Scientist: A binder at this site has to cover exposed aromatic rings while also accommodating positively charged lysines and polar backbone. The target is ecarpholin S, a basic phospholipase A2 homolog from Echis carinatus, and the binder is an antibody Fv.

Target sequence: SVVELGKMIIQETGKSPFPSYTSYGCFCGGGERGPPLDATDRCCLAHSCCYDTLPDCSPKTDRYKYKRENGEIICENSTSCKKRICECDKAVAVCLRKNLNTYNKKYTYYPNFWCKGDIEKC

Starting design: VH: QVQLVQSGAEVKKPGSSVKVSCKASGGSFDDSIISWVRQAPGQGLEYLGWIVIIHGYAKYNEKFKGRVTITADKSTSTAYMELSSLRSEDTAVYYCARQGLDEDVSGKAGYYWGQGTMVTVSS VL: DVVMTQSPLSLPVTLGQPASISCRSSQSLDGKLSFTPLYWFQQRPGQSPRRLIYKFPDFQSGVPDRFSGSGSGTDFTLKISRVEAEDVGVYYCMQALHFPYTFGQGTKLEIK

Here is the predicted structure of the unmutated complex.
Amino acid sequence: SVVELGKMIIQETGKSPFPSYTSYGCFCGGGERGPPLDATDRCCLAHSCCYDTLPDCSPKTDRYKYKRENGEIICENSTSCKKRICECDKAVAVCLRKNLNTYNKKYTYYPNFWCKGDIEKC
Amino acid sequence: QVQLVQSGAEVKKPGSSVKVSCKASGGSFDDSIISWVRQAPGQGLEYLGWIVIIHGYAKYNEKFKGRVTITADKSTSTAYMELSSLRSEDTAVYYCARQGLDEDVSGKAGYYWGQGTMVTVSS
Amino acid sequence: DVVMTQSPLSLPVTLGQPASISCRSSQSLDGKLSFTPLYWFQQRPGQSPRRLIYKFPDFQSGVPDRFSGSGSGTDFTLKISRVEAEDVGVYYCMQALHFPYTFGQGTKLEIK
Repeated sequence: SVVELGKMIIQETGKSPFPSYTSYGCFCGGGERGPPLDATDRCCLAHSCCYDTLPDCSPKTDRYKYKRENGEIICENSTSCKKRICECDKAVAVCLRKNLNTYNKKYTYYPNFWCKGDIEKC
Repeated sequence: QVQLVQSGAEVKKPGSSVKVSCKASGGSFDDSIISWVRQAPGQGLEYLGWIVIIHGYAKYNEKFKGRVTITADKSTSTAYMELSSLRSEDTAVYYCARQGLDEDVSGKAGYYWGQGTMVTVSS
Repeated sequence: DVVMTQSPLSLPVTLGQPASISCRSSQSLDGKLSFTPLYWFQQRPGQSPRRLIYKFPDFQSGVPDRFSGSGSGTDFTLKISRVEAEDVGVYYCMQALHFPYTFGQGTKLEIK
């Protein structure tokens, strides 16, 4: 759920998800039109695409368990949905961490109508 | 520590305009959202709009769209709110408030208010 | 606009006793990325409002531990476990999910 996702993002990046990622670029916090503005924005597009592979799951509300071993997130779950959601969330948290060096504050609170491209396809 | 200092009280006639300033210090102005909120005497709080300093996008409460303009001057670290076509019901204390664009978990970029600016609209 | 409804509007409390303030929104405030954009402000007589919540339910640095917040969706509560004289003032909730951001009517806390 959004609870586990938010915790993963804090733990990986040291940033508060609000405001740092809830309205970043064209895809962090929603949005459909590209192109993604930078590597961080691409992480968020990929996360949206990951959730799109799970049409019968409830990623925002379904709680799951995870643990850490040597800093790595391990998705430990009893159902296919919980495990797949956890893997999507792990992927974005790691992606955001890898791209902190190019994170740009000018892309926070970015109005969606400034995103002038076509609807991005997965 | 972030501080917001607003311009002094104003007395205005109906139909005129007022421009209230909000000078920021003790933090990165470019990394700010500056909000404007008003409070009529004995009343609650009402949100006017905000501006994202780094890219200049301002968003307005539709109740005030057409009468309110929010701007900023990065060189002086000052935000402005201008309200036109003043009416007696615009009499209020006008506050600016600052929030950061990007926060770490330390909470350094908190939410801070200016001291308020009383605007009185009377004949 | 999202309507924020506070109760009670007037809250007389004996020193040292608990106080509880309710805030209800006309729409769910379930936010993105595990964040609920609900804030509590305290306005002491003659002063600017002061934000109490850093991120729901956590309070900003310098807010006494006797303050706590709870709730989700549409129903939220601010609690003071033991009211002190300095707590007198008007308390506002505010939602910051749906623009324009909106405040509750205020709850006047006073010592009886």

Colleague: The structures are modelled, and every binding effect is computed from them rather than measured. Binder residues are marked VH or VL, and numbering is sequential along each chain, with no antibody scheme applied.

Scientist: The first trial puts tyrosine in place of VH Asp31, valine in place of VH Tyr57 and leucine in place of VH Asp104. What happens?

Colleague: Predicted binding is far weaker, so the starting design remains the parent sequence. VH Asp31 normally forms a salt bridge with target Lys105, and VH Tyr57 lies against target Pro111, Phe113 and Trp114, while VH Asp104 makes little contact. Losing the charge pair or the ring could matter, but the mutant cannot be placed reliably.

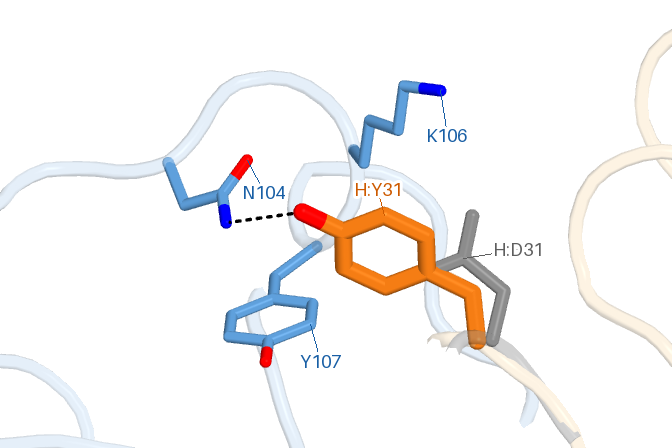
Tyrosine (orange) in place of VH Asp31 (gray, overlaid from the parent), with target Asn104, Lys106 and Tyr107 in blue. These views use one predicted model apiece and draw its polar contacts as dashes; the discussion ignores those that don't recur across predictions.

Scientist: What about alanine in place of VL Ser34, glycine in place of VL Phe35 and leucine in place of VL Pro37?

Colleague: That ranks lower and is dropped. VL Leu37 takes over the contact that VL Phe35 makes with target Phe18. VL Ala34 meets target Thr22 but lacks the serine's backbone hydrogen bond to target Val2, and VH Asp102 loses its bond to target Ser20. The new packing may not repay those losses.

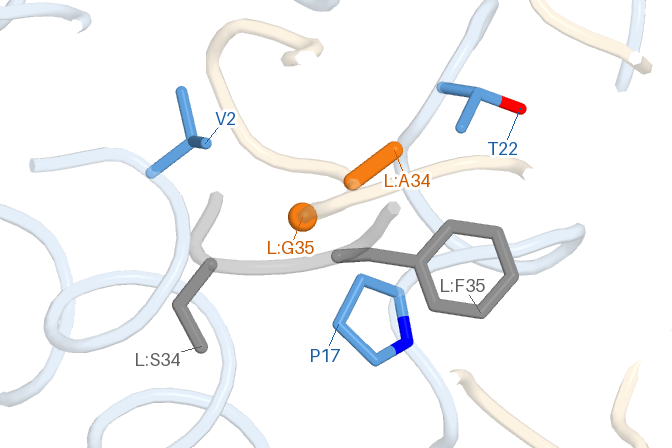
Alanine in place of VL Ser34 and glycine in place of VL Phe35, parent overlaid, with target Val2, Pro17 and Thr22.

Scientist: And isoleucine in place of VH Tyr57, alone?

Colleague: Computed binding goes down sharply, and the tyrosine stays. No dependable pose emerges. A broad, flat ring probably covers the target's Pro111, Phe113 and Trp114 in a way that a short, branched side chain cannot.

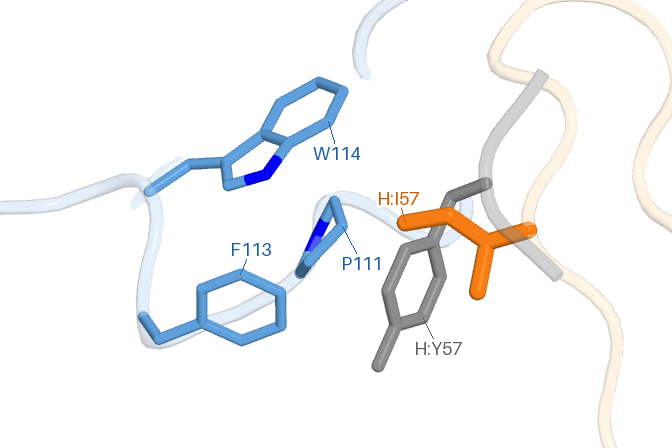
Isoleucine in place of VH Tyr57, with target Pro111, Phe113 and Trp114.

Scientist: How does leucine in place of VH Ile33 fare?

Colleague: Predicted affinity increases, and this becomes the parent sequence. Both side chains rest on target Tyr109, so the contacts don't explain the gain. Leucine branches farther from the backbone, which may let it settle better against the ring.

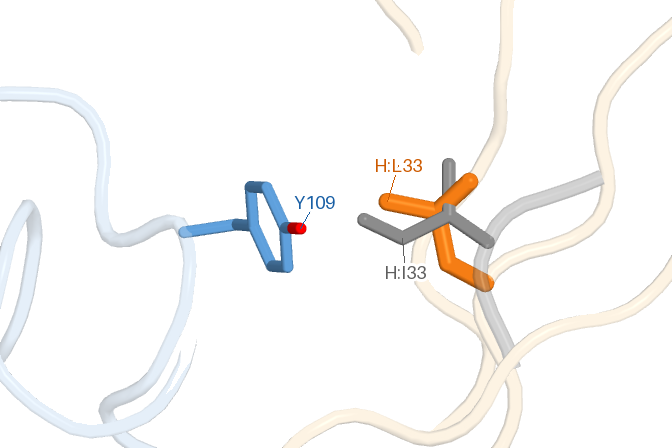
Leucine in place of VH Ile33, with target Tyr109.

Scientist: Next come glutamate in place of VH Asp102, serine in place of VL Thr36 and isoleucine in place of VL Pro37.

Colleague: Predicted binding is about the same, and none is kept. VH Glu102 forms salt bridges with target Lys15 and Lys105, whereas this parent's shorter aspartate bridges only to Lys15. VL Ile37 reaches target Phe18, and VL Ser36 has no steady partner. Losses elsewhere, including VL Leu33's contacts with target Pro17 and Thr22, may offset the additions.

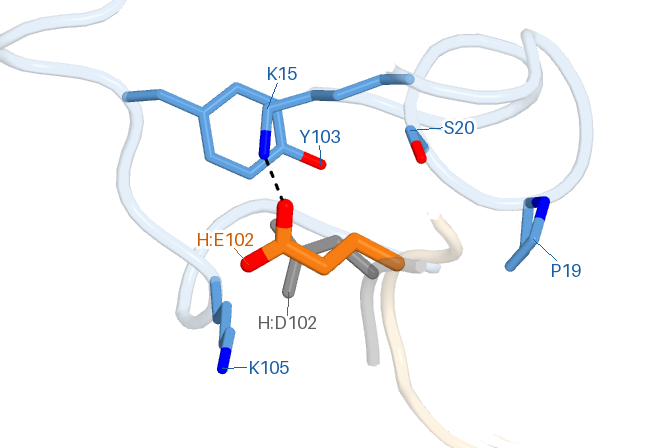
Glutamate in place of VH Asp102, with target Lys15, Ser20, Tyr103 and Lys105.

Scientist: What about alanine in place of VL Ser34 and glycine in place of VL Phe35, with glutamine in place of VL Leu97?

Colleague: The set is predicted to be harmless, without a clear gain, so the parent sequence stands. VL Ala34 touches target Gly6, as the serine now does. VL Gly35 only grazes target Phe18, but VL Pro37 comes against that ring, perhaps compensating. Neither residue at VL 97 steadily engages the target.

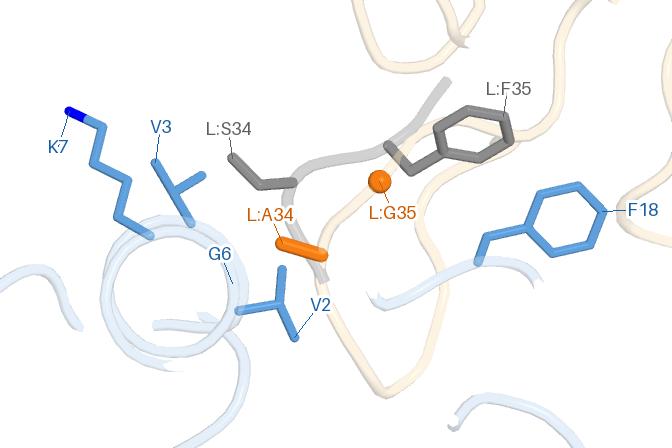
Alanine in place of VL Ser34 and glycine in place of VL Phe35, with target Val2, Gly6 and Phe18.

Scientist: Take leucine in place of VH His55, isoleucine in place of VH Tyr57 and leucine in place of VH Val105.

Colleague: The design ranks far lower and is set aside. The pose shifts, and VH Leu55 meets target Lys106, giving up the histidine's hydrogen bond to the target Thr108 backbone and its contact with Trp114. VH Ile57 misses target Phe113, while VH Leu105 preserves the valine's contacts. Isoleucine at VH 57 is already unfavorable alone, so the others' share is unclear.

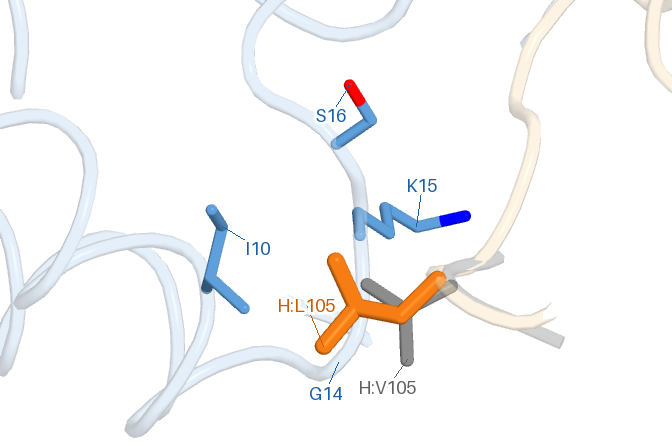
Leucine in place of VH Val105, with target Ile10, Gly14, Lys15 and Ser16.

Scientist: What does glutamate in place of VH Asp102 do by itself?

Colleague: Computed binding hardly moves, and the aspartate stays. Glutamate again bridges target Lys15 and Lys105, but VH Trp50 leaves target Tyr109 and VH Glu103 leaves target Pro19. An added salt bridge may also earn little, since pairing charges means stripping away their water.

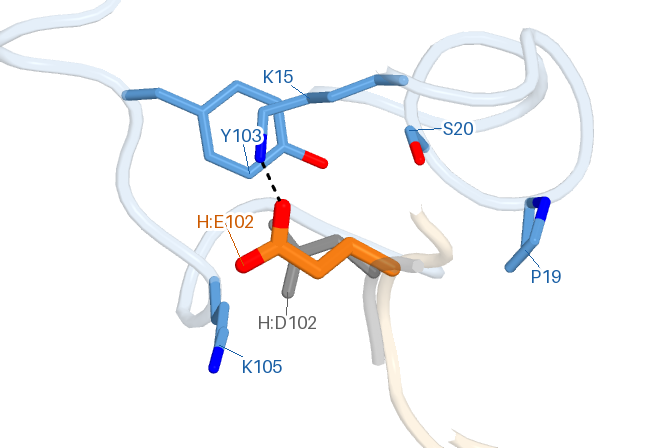
Glutamate in place of VH Asp102, with target Lys15, Pro19, Ser20, Tyr103 and Lys105.

Scientist: And glutamate in place of VH Ile54, glutamine in place of VH His55 and valine in place of VH Asp102?

Colleague: Predicted affinity decreases greatly, so these are discarded. In the parent sequence, VH Ile54 lies along target Lys105 and Lys106, VH His55 bonds to target backbone, and VH Asp102 pairs with target Lys15. Valine cannot form that salt bridge, and an acid near lysines need not replace packing against their carbon chains. With no trustworthy pose, the cause stays uncertain.

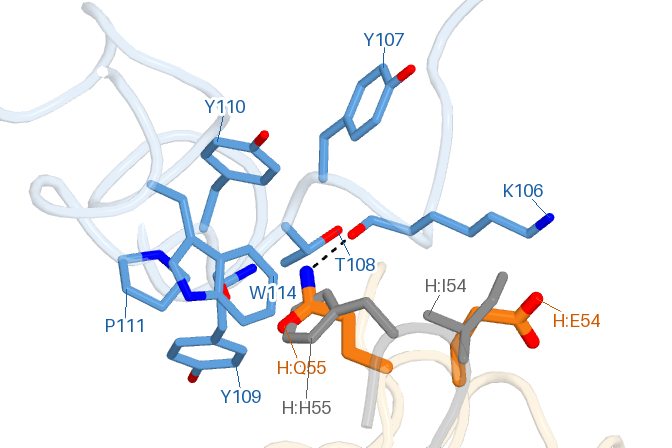
Glutamate in place of VH Ile54 and glutamine in place of VH His55, with target Lys106, Thr108 and Trp114.

Scientist: The next trial has arginine in place of VH Tyr57, glutamine in place of VH Leu101 and serine in place of VH Glu103.

Colleague: Together they are predicted to be very harmful, and the parent sequence is unchanged. They remove the VH 57 ring, a leucine against target Lys105 and Tyr109, and a glutamate lying on target Pro19. Lost packing is a plausible reason, though the new contacts cannot be established.

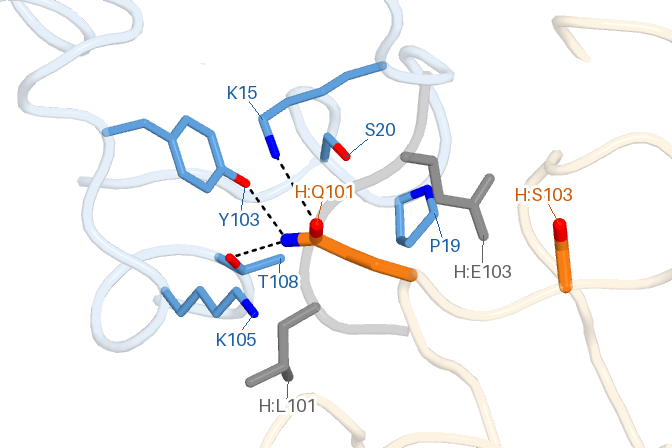
Glutamine in place of VH Leu101 and serine in place of VH Glu103, parent overlaid, with target Pro19, Ser20 and Lys105.

Scientist: What of tyrosine in place of VH His55, threonine in place of VH Leu101 and tryptophan in place of VL Leu33?

Colleague: Predicted binding is weaker, and nothing carries forward. VH Tyr55 bonds to the backbone of target Lys106 instead of Thr108, and VL Trp33 keeps target Leu5 and Ile9 while reaching Cys44. But VH Thr101 only brushes the target, the pose shifts, and VH Tyr57 loses target Phe113. The larger rings may gain their contacts by displacing others.

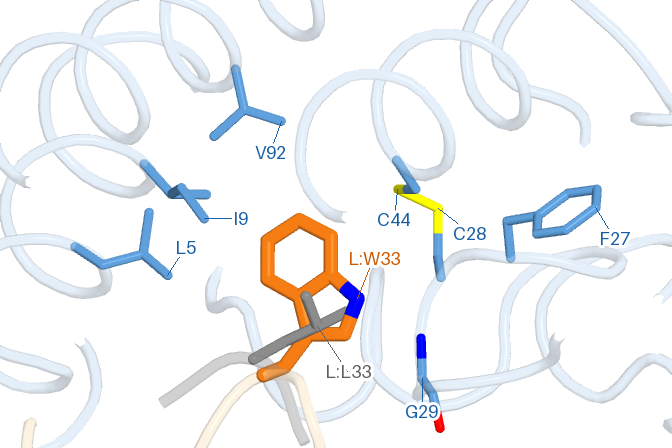
Tryptophan in place of VL Leu33, parent overlaid, with target Leu5, Ile9, Cys28 and Cys44.

Scientist: What about alanine in place of VL Ser34 and glycine in place of VL Phe35, with arginine in place of VL Tyr101?

Colleague: Computed binding goes up, and all three enter the parent sequence. VL Arg101 hydrogen-bonds to target Tyr109, where the tyrosine has no steady contact. VL Ala34 moves to target Pro17, and although VL Gly35 leaves target Phe18, VL Pro37 and Tyr39 cover it. The other two mutations bring no gain in earlier combinations, which points toward arginine, but no trial isolates it.

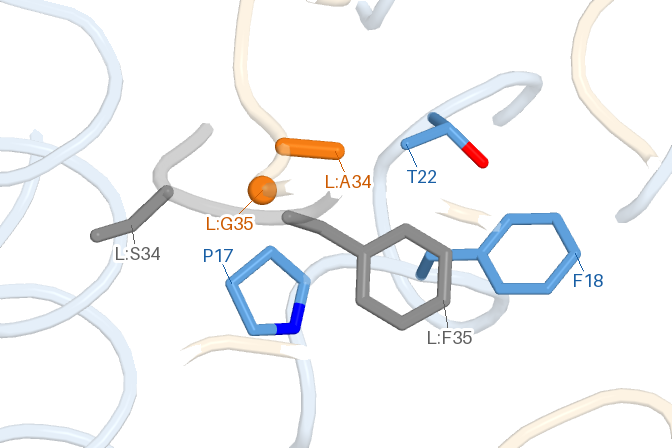
Alanine in place of VL Ser34 and glycine in place of VL Phe35, parent overlaid, with target Pro17, Phe18 and Thr22.

Scientist: Now phenylalanine in place of both VH Leu33 and VH Glu103, with isoleucine in place of VL Pro57?

Colleague: This ranks far lower and is not retained. In the parent sequence, VH Leu33 sits on target Tyr109, VL Pro57 touches target Ile10, and the VH Glu103 backbone bonds to target Ser16 and Ser20. Bulky rings might disturb that fit, but the modelled pose is too uncertain to tell.

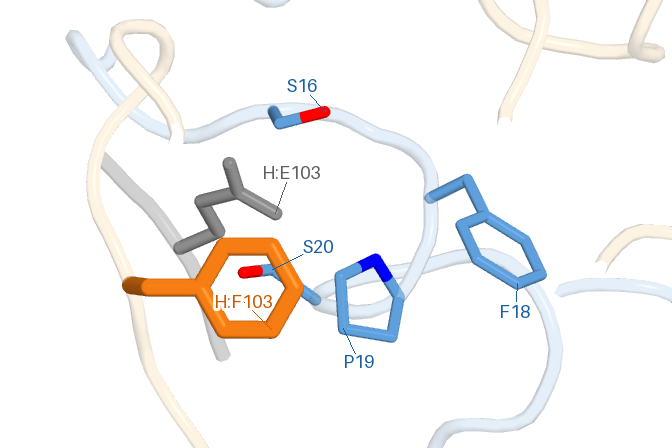
Phenylalanine in place of VH Glu103, with target Ser16, Phe18, Pro19 and Ser20.

Scientist: And glutamate in place of VH Asp102, isoleucine in place of VL Pro37 and leucine in place of VL Ala96?

Colleague: Predicted binding is stronger, making this the parent sequence. VH Glu102 keeps both salt bridges that aspartate makes by now. The VL positions still touch target Phe18, with larger side chains, and VL Ile37 adds target Thr22. Since glutamate alone is neutral earlier, fuller packing around Phe18 is a reasonable inference, though the gain belongs to the set.

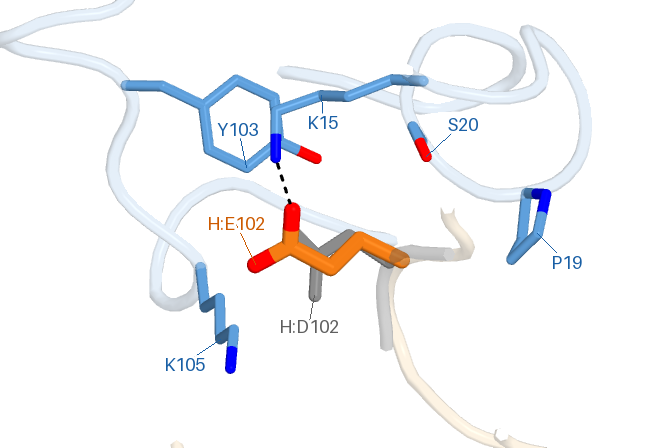
Glutamate in place of VH Asp102, with target Lys15, Ser20, Tyr103 and Lys105.

Scientist: How about valine in place of VH Ile53, leucine in place of VH Asp104 and alanine in place of VL Gly31?

Colleague: Predicted affinity decreases steeply, and the parent sequence holds. The original residues make little or no contact and the mutant has no reliable pose, so contacts don't explain it. These positions may help shape their loops.

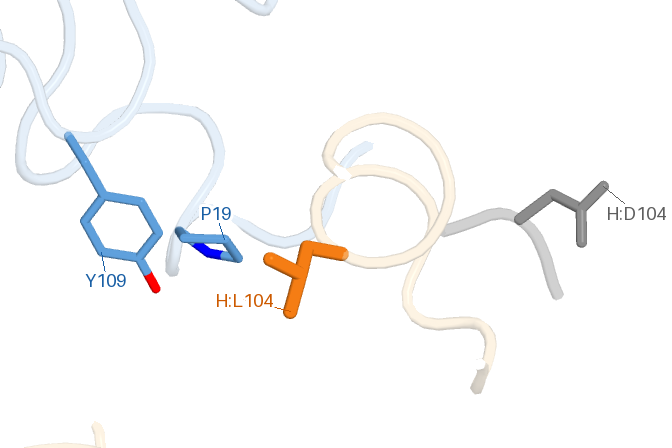
Leucine in place of VH Asp104, parent overlaid, with target Pro19 and Tyr109.

Scientist: Which design is best overall?

Colleague: The one carrying VH Leu33 and Glu102 with VL Ala34, Gly35, Ile37, Leu96 and Arg101. It ranks far higher than the start, with a confidently predicted interface.

Final design: VH: QVQLVQSGAEVKKPGSSVKVSCKASGGSFDDSLISWVRQAPGQGLEYLGWIVIIHGYAKYNEKFKGRVTITADKSTSTAYMELSSLRSEDTAVYYCARQGLEEDVSGKAGYYWGQGTMVTVSS VL: DVVMTQSPLSLPVTLGQPASISCRSSQSLDGKLAGTILYWFQQRPGQSPRRLIYKFPDFQSGVPDRFSGSGSGTDFTLKISRVEAEDVGVYYCMQLLHFPRTFGQGTKLEIK

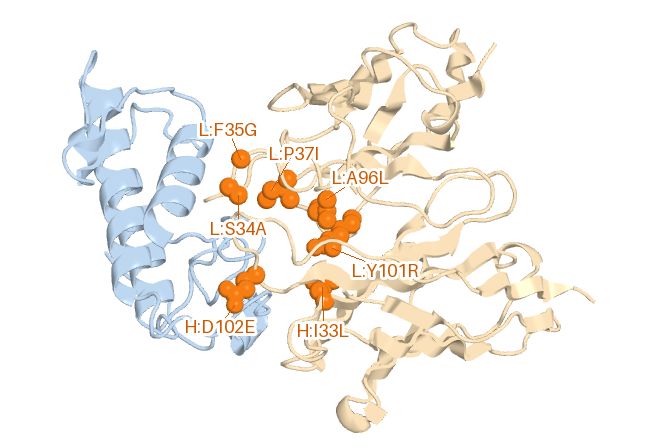
The final complex, with the target pale blue, the binder pale orange and the changed side chains as orange spheres.

Scientist: So what does this target want from a binder?

Colleague: The predictions favor covering its aromatic patches. That means tyrosine at VH 57 against target Pro111, Phe113 and Trp114; leucine at VH 33 and a hydrogen-bond donor such as VL Arg101 at target Tyr109; and nonpolar bulk from VL Ile37, Tyr39 and Leu96 around target Phe18. They also favor an acid of either length at VH 102 for target Lys15 and Lys105, while keeping VH Asp31's salt bridge, the packing of VH Ile54, VH Leu101 and VL Leu33, and the hydrogen bonds from VH His55, Glu103 and Val105 to target backbone.

They argue most directly against trading the VH 57 ring for a branched side chain. On evidence from combined mutations only, they also disfavor replacing VH His55, a polar residue at VH 101, leucine at VH 104, and large rings at VH 33, VH 103 or VL 33.